A nanobody against a TIGR00725 family protein

The target is a TIGR00725 family protein, possibly a single domain of it, and the binder is a nanobody (VHH).

Target sequence: MKPLIAVCGSDGDDEKLNEKILKLAEEVGAEIAKRGCILICGGRSGVMEAACKGAKREGGTTVGILPFSKSEANPYIDIAIESGLGHFRNYVIVSSADAVIGICGRWGTLNEISTAIILGKPTILIEGSGGVVDDIVHNKLLKGVEGNYHVAQNAKDAVDVAFRFIKDSRGFRD

Starting nanobody: DVQLVESGGGLVQPGGSLRLSCAASESGIGKNVMAWYRQGPGEQRELVAVIGLYDYTRYADSVKGRFTISRDNAKNMVYLLMSNLRPEDTAVYYCNRLIGGPWGQGTQVTVSS

In silico complex, binder last:
Amino acid sequence: MKPLIAVCGSDGDDEKLNEKILKLAEEVGAEIAKRGCILICGGRSGVMEAACKGAKREGGTTVGILPFSKSEANPYIDIAIESGLGHFRNYVIVSSADAVIGICGRWGTLNEISTAIILGKPTILIEGSGGVVDDIVHNKLLKGVEGNYHVAQNAKDAVDVAFRFIKDSRGFRD
Amino acid sequence: DVQLVESGGGLVQPGGSLRLSCAASESGIGKNVMAWYRQGPGEQRELVAVIGLYDYTRYADSVKGRFTISRDNAKNMVYLLMSNLRPEDTAVYYCNRLIGGPWGQGTQVTVSS
Repeated sequence: MKPLIAVCGSDGDDEKLNEKILKLAEEVGAEIAKRGCILICGGRSGVMEAACKGAKREGGTTVGILPFSKSEANPYIDIAIESGLGHFRNYVIVSSADAVIGICGRWGTLNEISTAIILGKPTILIEGSGGVVDDIVHNKLLKGVEGNYHVAQNAKDAVDVAFRFIKDSRGFRD
Repeated sequence: DVQLVESGGGLVQPGGSLRLSCAASESGIGKNVMAWYRQGPGEQRELVAVIGLYDYTRYADSVKGRFTISRDNAKNMVYLLMSNLRPEDTAVYYCNRLIGGPWGQGTQVTVSS
């Protein structure tokens, strides 16, 4: 079974998104695909769309867990799942993932990061990506539990670490 | 920084039980997602069990229903209760944070008739 790496980050309406953050997300997606991993996400725009675009550029497979309708899916989603769970679909994304990478983000991304840590999923946060990820990394939003996520410096680092955790978890299921 | 010392391994017959212990040199086990790993002869180290911040647990398919991870934050200890042991469980067992840290020496578990 191919590994699933979740990419969690801001939807397209987030004012903190910029060209640099979207390019970072695209590079993360490309690195996921290069390692033969499947990208899983919320299927919408912004960080999710950029990451899916990068994965598709490298011939990867993308899975979107949509709140309600497939019509919400960005154009780079191969497999769209209509969860019907609204925001609670975030649990499905994280629970299905073998590792979770956070980029920028707001409340939804924070939900996914905290869920990943609670469920004991490898959690990687990319420093300098803005949003809640930088609030965690730079501003100590999760003071006292910093040891529960890996701080990566760039896309390749983040995906290399995620892939290493996945190799260590071979055959591991919830 | 944190030194982890595994103990409780030994030689047991198939079907037997062992309880492994992991002691940390400093407090902090309760703040971390902790895990047990194992490495069999000629094999890569593999994840066996995980315990999250609110004691949510996850297990490798090969040990689910037979192994139980737990911890005692007051004693700064993590445990792995292994039951119904099989020869394929033979390995050196290691405790660590899920996100990683220095590896201890591990504790040898040998399941042999």

Numbering runs sequentially along each chain, without an antibody scheme. The site spans three stretches of the target: a helix end and loop at I117 to P122, the segment from V145 to H150, and the C-terminal helix and tail from F165 onward. All structures and outcomes here are computed predictions, with no experiment behind them. Each mutant is made from and compared with the reference, the best design so far, which at first is the starting nanobody.

1. What does R58V do in CDR2? The binder's R58 hydrogen-bonds to the backbone of target L119 and G120 and lies against K121, F172 and D174, despite sharing K121's positive charge. The edit is predicted to be severely damaging. No reliable bound arrangement emerges, probably because valine has neither the reach nor the hydrogen-bond donors of arginine.

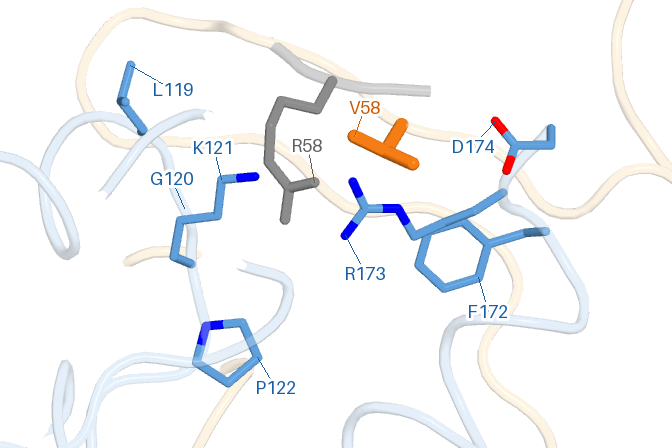
R58V, with the old side chain in gray, the new one in orange and target residues, including L119, G120, K121 and F172, in blue. Each close-up shows one of several predicted models, with close polar atoms joined by dashes; some don't hold up in repeat predictions, and the text doesn't count them.

2. How does L53K fare, where the CDR2 leucine rests against target I117? It is predicted to destabilize the complex greatly, and the nanobody cannot be placed with confidence. A charged amine is likely a poor partner for the hydrocarbon side chain of isoleucine.

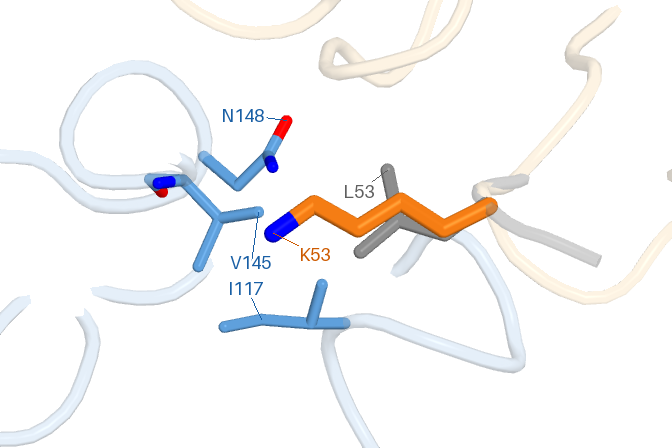
L53K laid onto the earlier design's pose, with target I117, V145 and N148.

3. What happens when Y59A removes a CDR2 ring that only grazes target F172 and R173? The edit is predicted to be tolerated, with about no change, and the reference stays. Alanine grazes the same two residues, suggesting that the ring adds little directly to this interface.

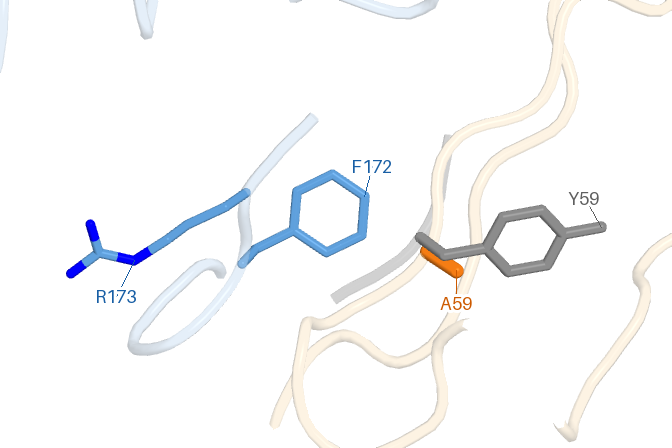
Y59A beside target F172 and R173.

4. What of L53Q, which offers target I117 a neutral amide in place of leucine? This mutant is predicted to be far less stable as a complex, and it has no dependable binding pose. Since glutamine carries no charge, the loss of hydrophobic contact may be the problem it shares with lysine.

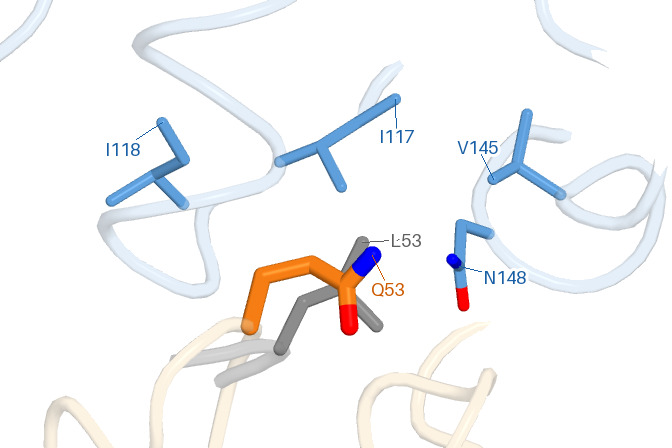
L53Q with target I117, I118, V145 and N148.

5. How does L53V compare, keeping the side chain next to target I117 hydrophobic but shortening it? The edit is predicted to be damaging. Valine only brushes target I117, I118 and N148, while binder R97 gains contact with target G147 and binder L98 leaves target G120. Reach appears to matter here along with hydrophobicity.

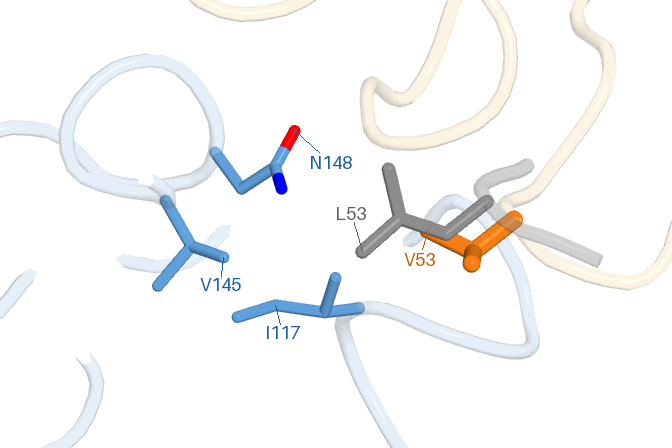
L53V near target I117, V145 and N148.

6. Can leucine, in R58L, stand in for the arginine that bonds to the backbone of target L119 and G120? The swap is predicted to be highly damaging, and no convincing complex forms in the model. Leucine is longer than valine but equally unable to make side-chain hydrogen bonds, a plausible cause of both results.

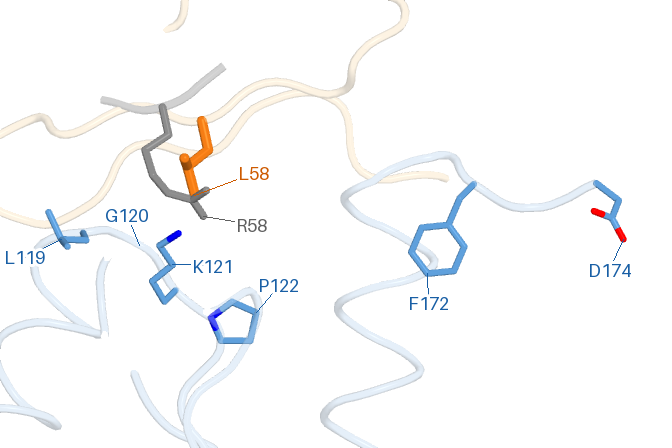
R58L among target residues including L119, G120, K121 and F172.

7. What follows from V50P, at a CDR2 valine that sits against target F172? It is predicted to stabilize the complex, and V50P is carried forward in the new reference. Proline keeps the F172 contact, the backbones of binder framework residues Q44 and R45 gain hydrogen bonds to target R170, and binder R58 loses touch with target D174. Proline restricts the backbone, which may settle the neighboring framework against the target's C-terminal helix.

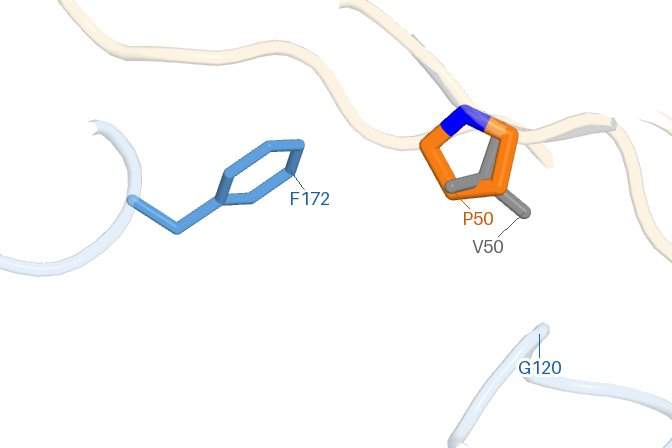
V50P with target G120 and F172.

8. How does L53V behave in this reference, where the leucine meets both I117 and I118 of the target? Here it is predicted to be severely damaging, leaving no trustworthy pose. With leucine now touching two isoleucines, shortening it may cost more than before.

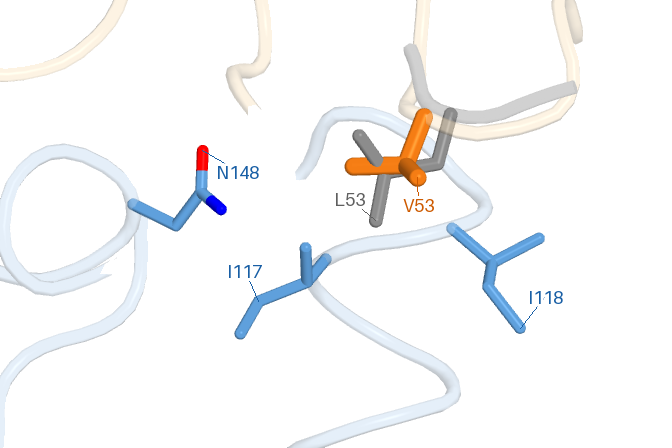
L53V beside target I117, I118 and N148.

9. What does the charge reversal K31E do to a CDR1 residue whose backbone bonds to target N148? It is predicted to destabilize the complex strongly. That bond survives and binder L53 gains a backbone bond to target I118, but binder Q44 and R45 lose target R170, and binder R58 loses its bond to target L119. The unchanged local contact does not explain these distant losses.

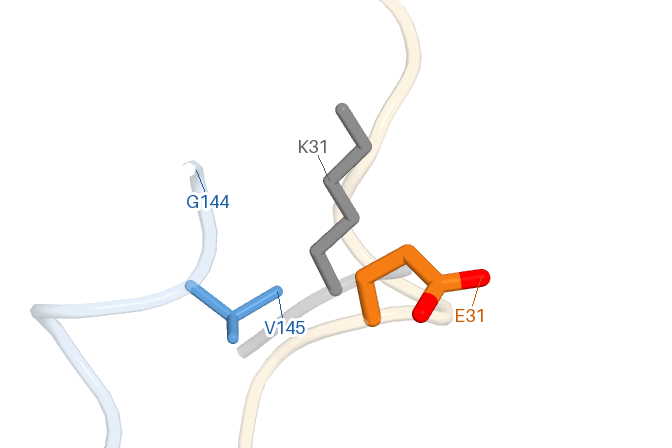
K31E with target G144 and V145.

10. And N32T, at a CDR1 asparagine in faint contact with target G147 and N148? The edit is predicted to be very damaging. Threonine skims only N148, binder V33 comes away from target G120, and both bonds to target R170 disappear. A side chain that branches next to the backbone may change the shape of the loop.

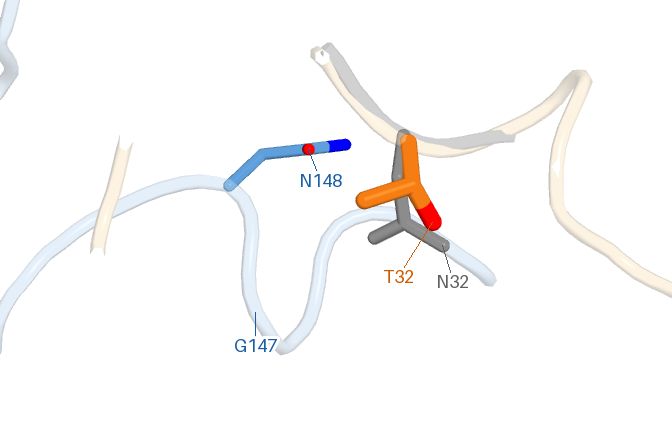
N32T near target G147 and N148.

11. What is the effect of R97I in CDR3, where the arginine just reaches target G147? It is predicted to destabilize the complex. Isoleucine touches G147 just as lightly, and binder R45 loses its bond to target R170. The contacts at the edited position offer no clear cause.

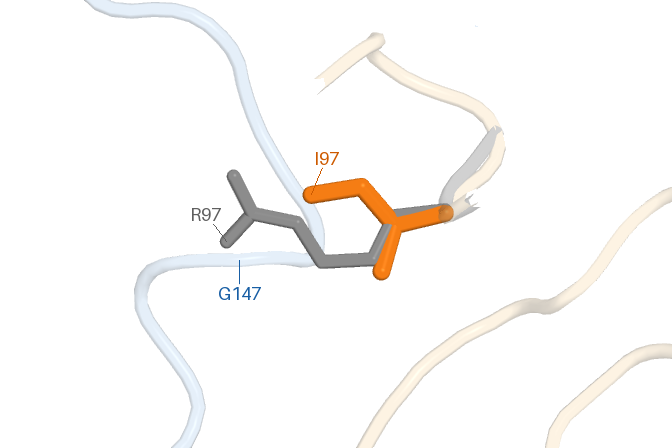
R97I beside target G147.

12. How does R58L fare alongside P50, with the arginine still bonded to target L119 and G120 and lying against K121 and F172? It is again predicted to be severely damaging, and the nanobody's placement becomes uncertain. The added framework bonds apparently cannot make up for the arginine's hold on this loop.

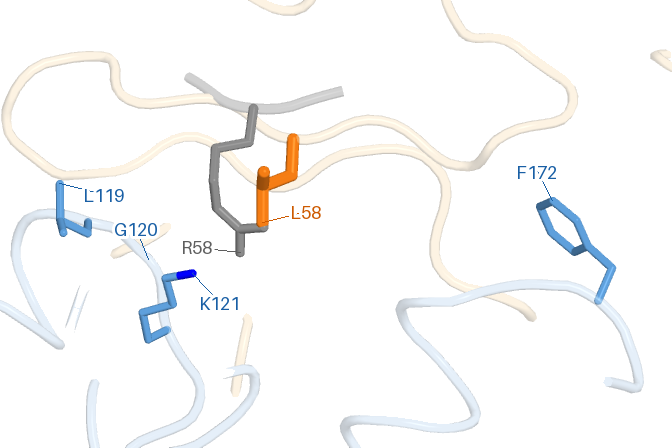
R58L with target L119, G120, K121 and F172.

13. What happens with V33Y, which enlarges a CDR1 residue that nestles against target I117 and G120 and bonds through its backbone to N148? The edit is predicted to destabilize the complex greatly. No credible pose is found, perhaps because a space suited to valine cannot hold an aromatic ring.

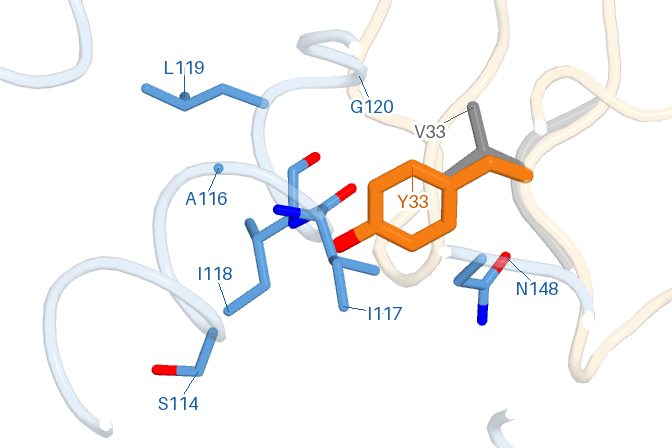
V33Y laid onto the earlier design's pose, with target residues including I117, G120 and N148.

14. What does L53K do when the leucine it replaces touches both target I117 and I118? As before, it is predicted to be highly damaging, with no reliable bound structure. Burying a charge against two isoleucines is probably too costly.

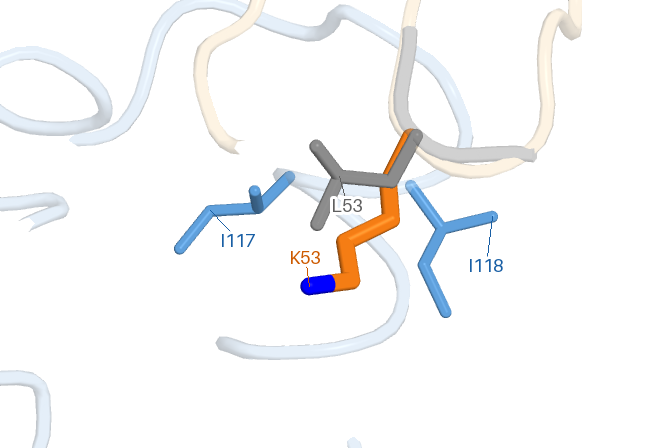
L53K next to target I117 and I118.

15. How about Y59K, where the tyrosine now only brushes target F172? This edit is predicted to be strongly damaging. Lysine finds no lasting partner, and binder Q44, R45 and L47 lose their hydrogen bonds to target R170 and D168. Binder L53 does gain a backbone bond to target I118, and binder L98 a contact with target F165. Since alanine is tolerated in the starting design, either lysine itself disturbs the framework or the ring may matter more once P50 is present.

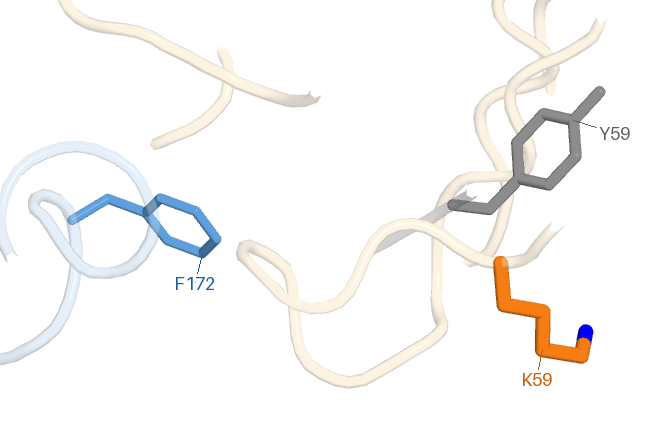
Y59K with target F172.

16. What comes of Y56L, at a CDR2 tyrosine that leans on target I118? It is predicted to destabilize the complex severely, and no pose can be assigned with confidence. Leucine is hydrophobic too, so the tyrosine's length or flat face is probably what counts.

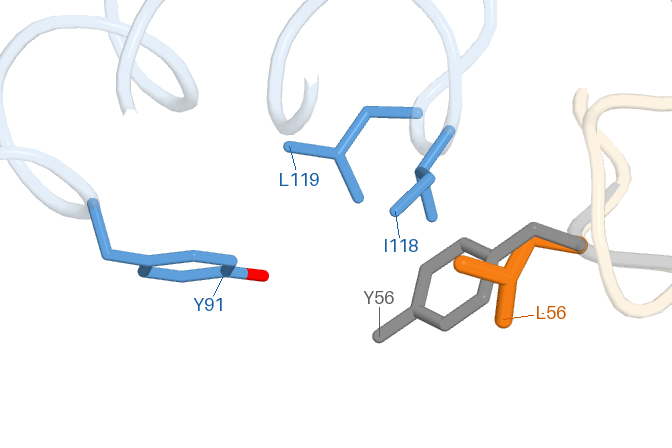
Y56L near target Y91, I118 and L119.

17. What does N32L make of the asparagine's light contact with target G147 and N148? The edit is predicted to be advantageous, and it joins V50P in the reference. Leucine packs against G147, binder K31 gains contact with target V145, and binder L53 forms a backbone bond to target I118, although binder R58 loses its bond to target L119. Glycine leaves its backbone exposed, and leucine may cover that surface in a way the shorter threonine cannot.

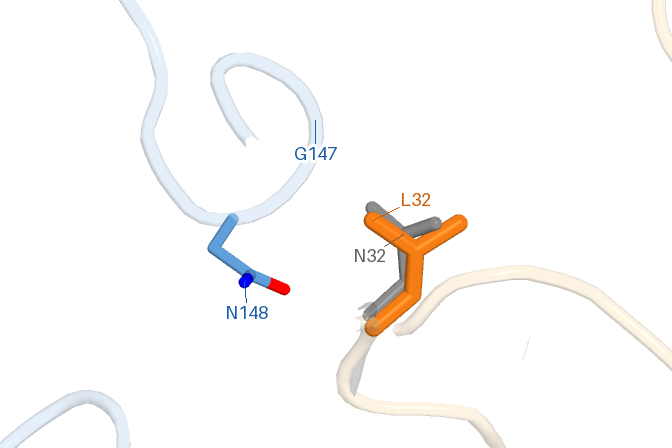
N32L beside target G147 and N148.

18. How does Y59L compare with a tyrosine that only skims target F172? It is predicted to be very damaging, so the reference stands. Leucine skims F172 as well, but binder Q44 and R45 lose their bonds to target R170. As with lysine, the effect seems indirect, perhaps through the seating of the framework in designs that carry P50.

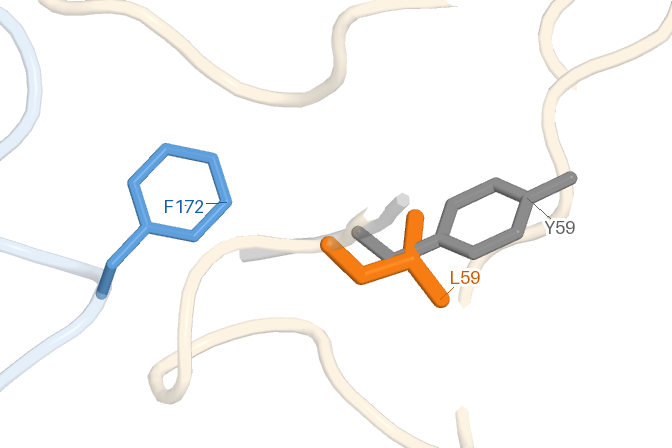
Y59L with target F172.

The best design overall is N32L/V50P. Its complex is predicted to be far more favorable than the starting one, though the modelled interface is only moderately confident.

Final nanobody: DVQLVESGGGLVQPGGSLRLSCAASESGIGKLVMAWYRQGPGEQRELVAPIGLYDYTRYADSVKGRFTISRDNAKNMVYLLMSNLRPEDTAVYYCNRLIGGPWGQGTQVTVSS

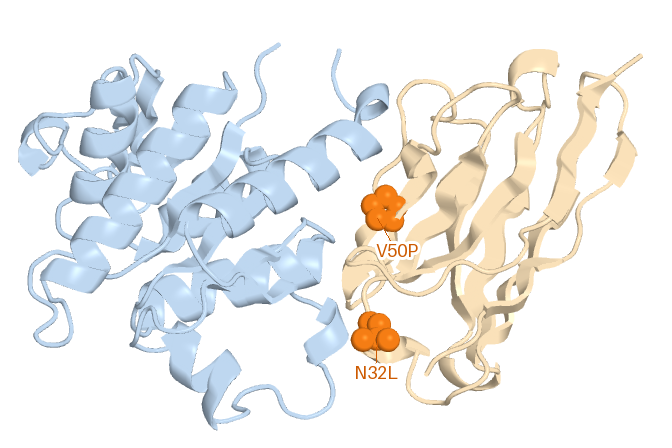
The whole final complex, with the target in pale blue, the binder in pale orange and the side chains of L32 and P50 as orange spheres.

What, then, does this target want from a binder? Around target I117 to G120, the predictions favor closely fitted side chains on the nanobody: a small valine at 33, a full-length leucine at 53, a tyrosine at 56, and an arginine at 58 to hydrogen-bond to the target backbone. They also favor leucine at binder position 32 against target G147, and proline at 50 against target F172, the latter accompanied by framework backbone bonds to target R170. Binder L47, Y54, A60, D61, L98 and I99 complete the modelled interface, but no mutant tests them.

The predictions argue against polar or shorter side chains at binder position 53, aliphatic replacements at 56 or 58, a bulky ring at 33, threonine at 32 and glutamate at 31. They also favor keeping R97 and, once P50 is present, Y59, since even residues that hardly meet the target can affect hydrogen bonds elsewhere in the interface.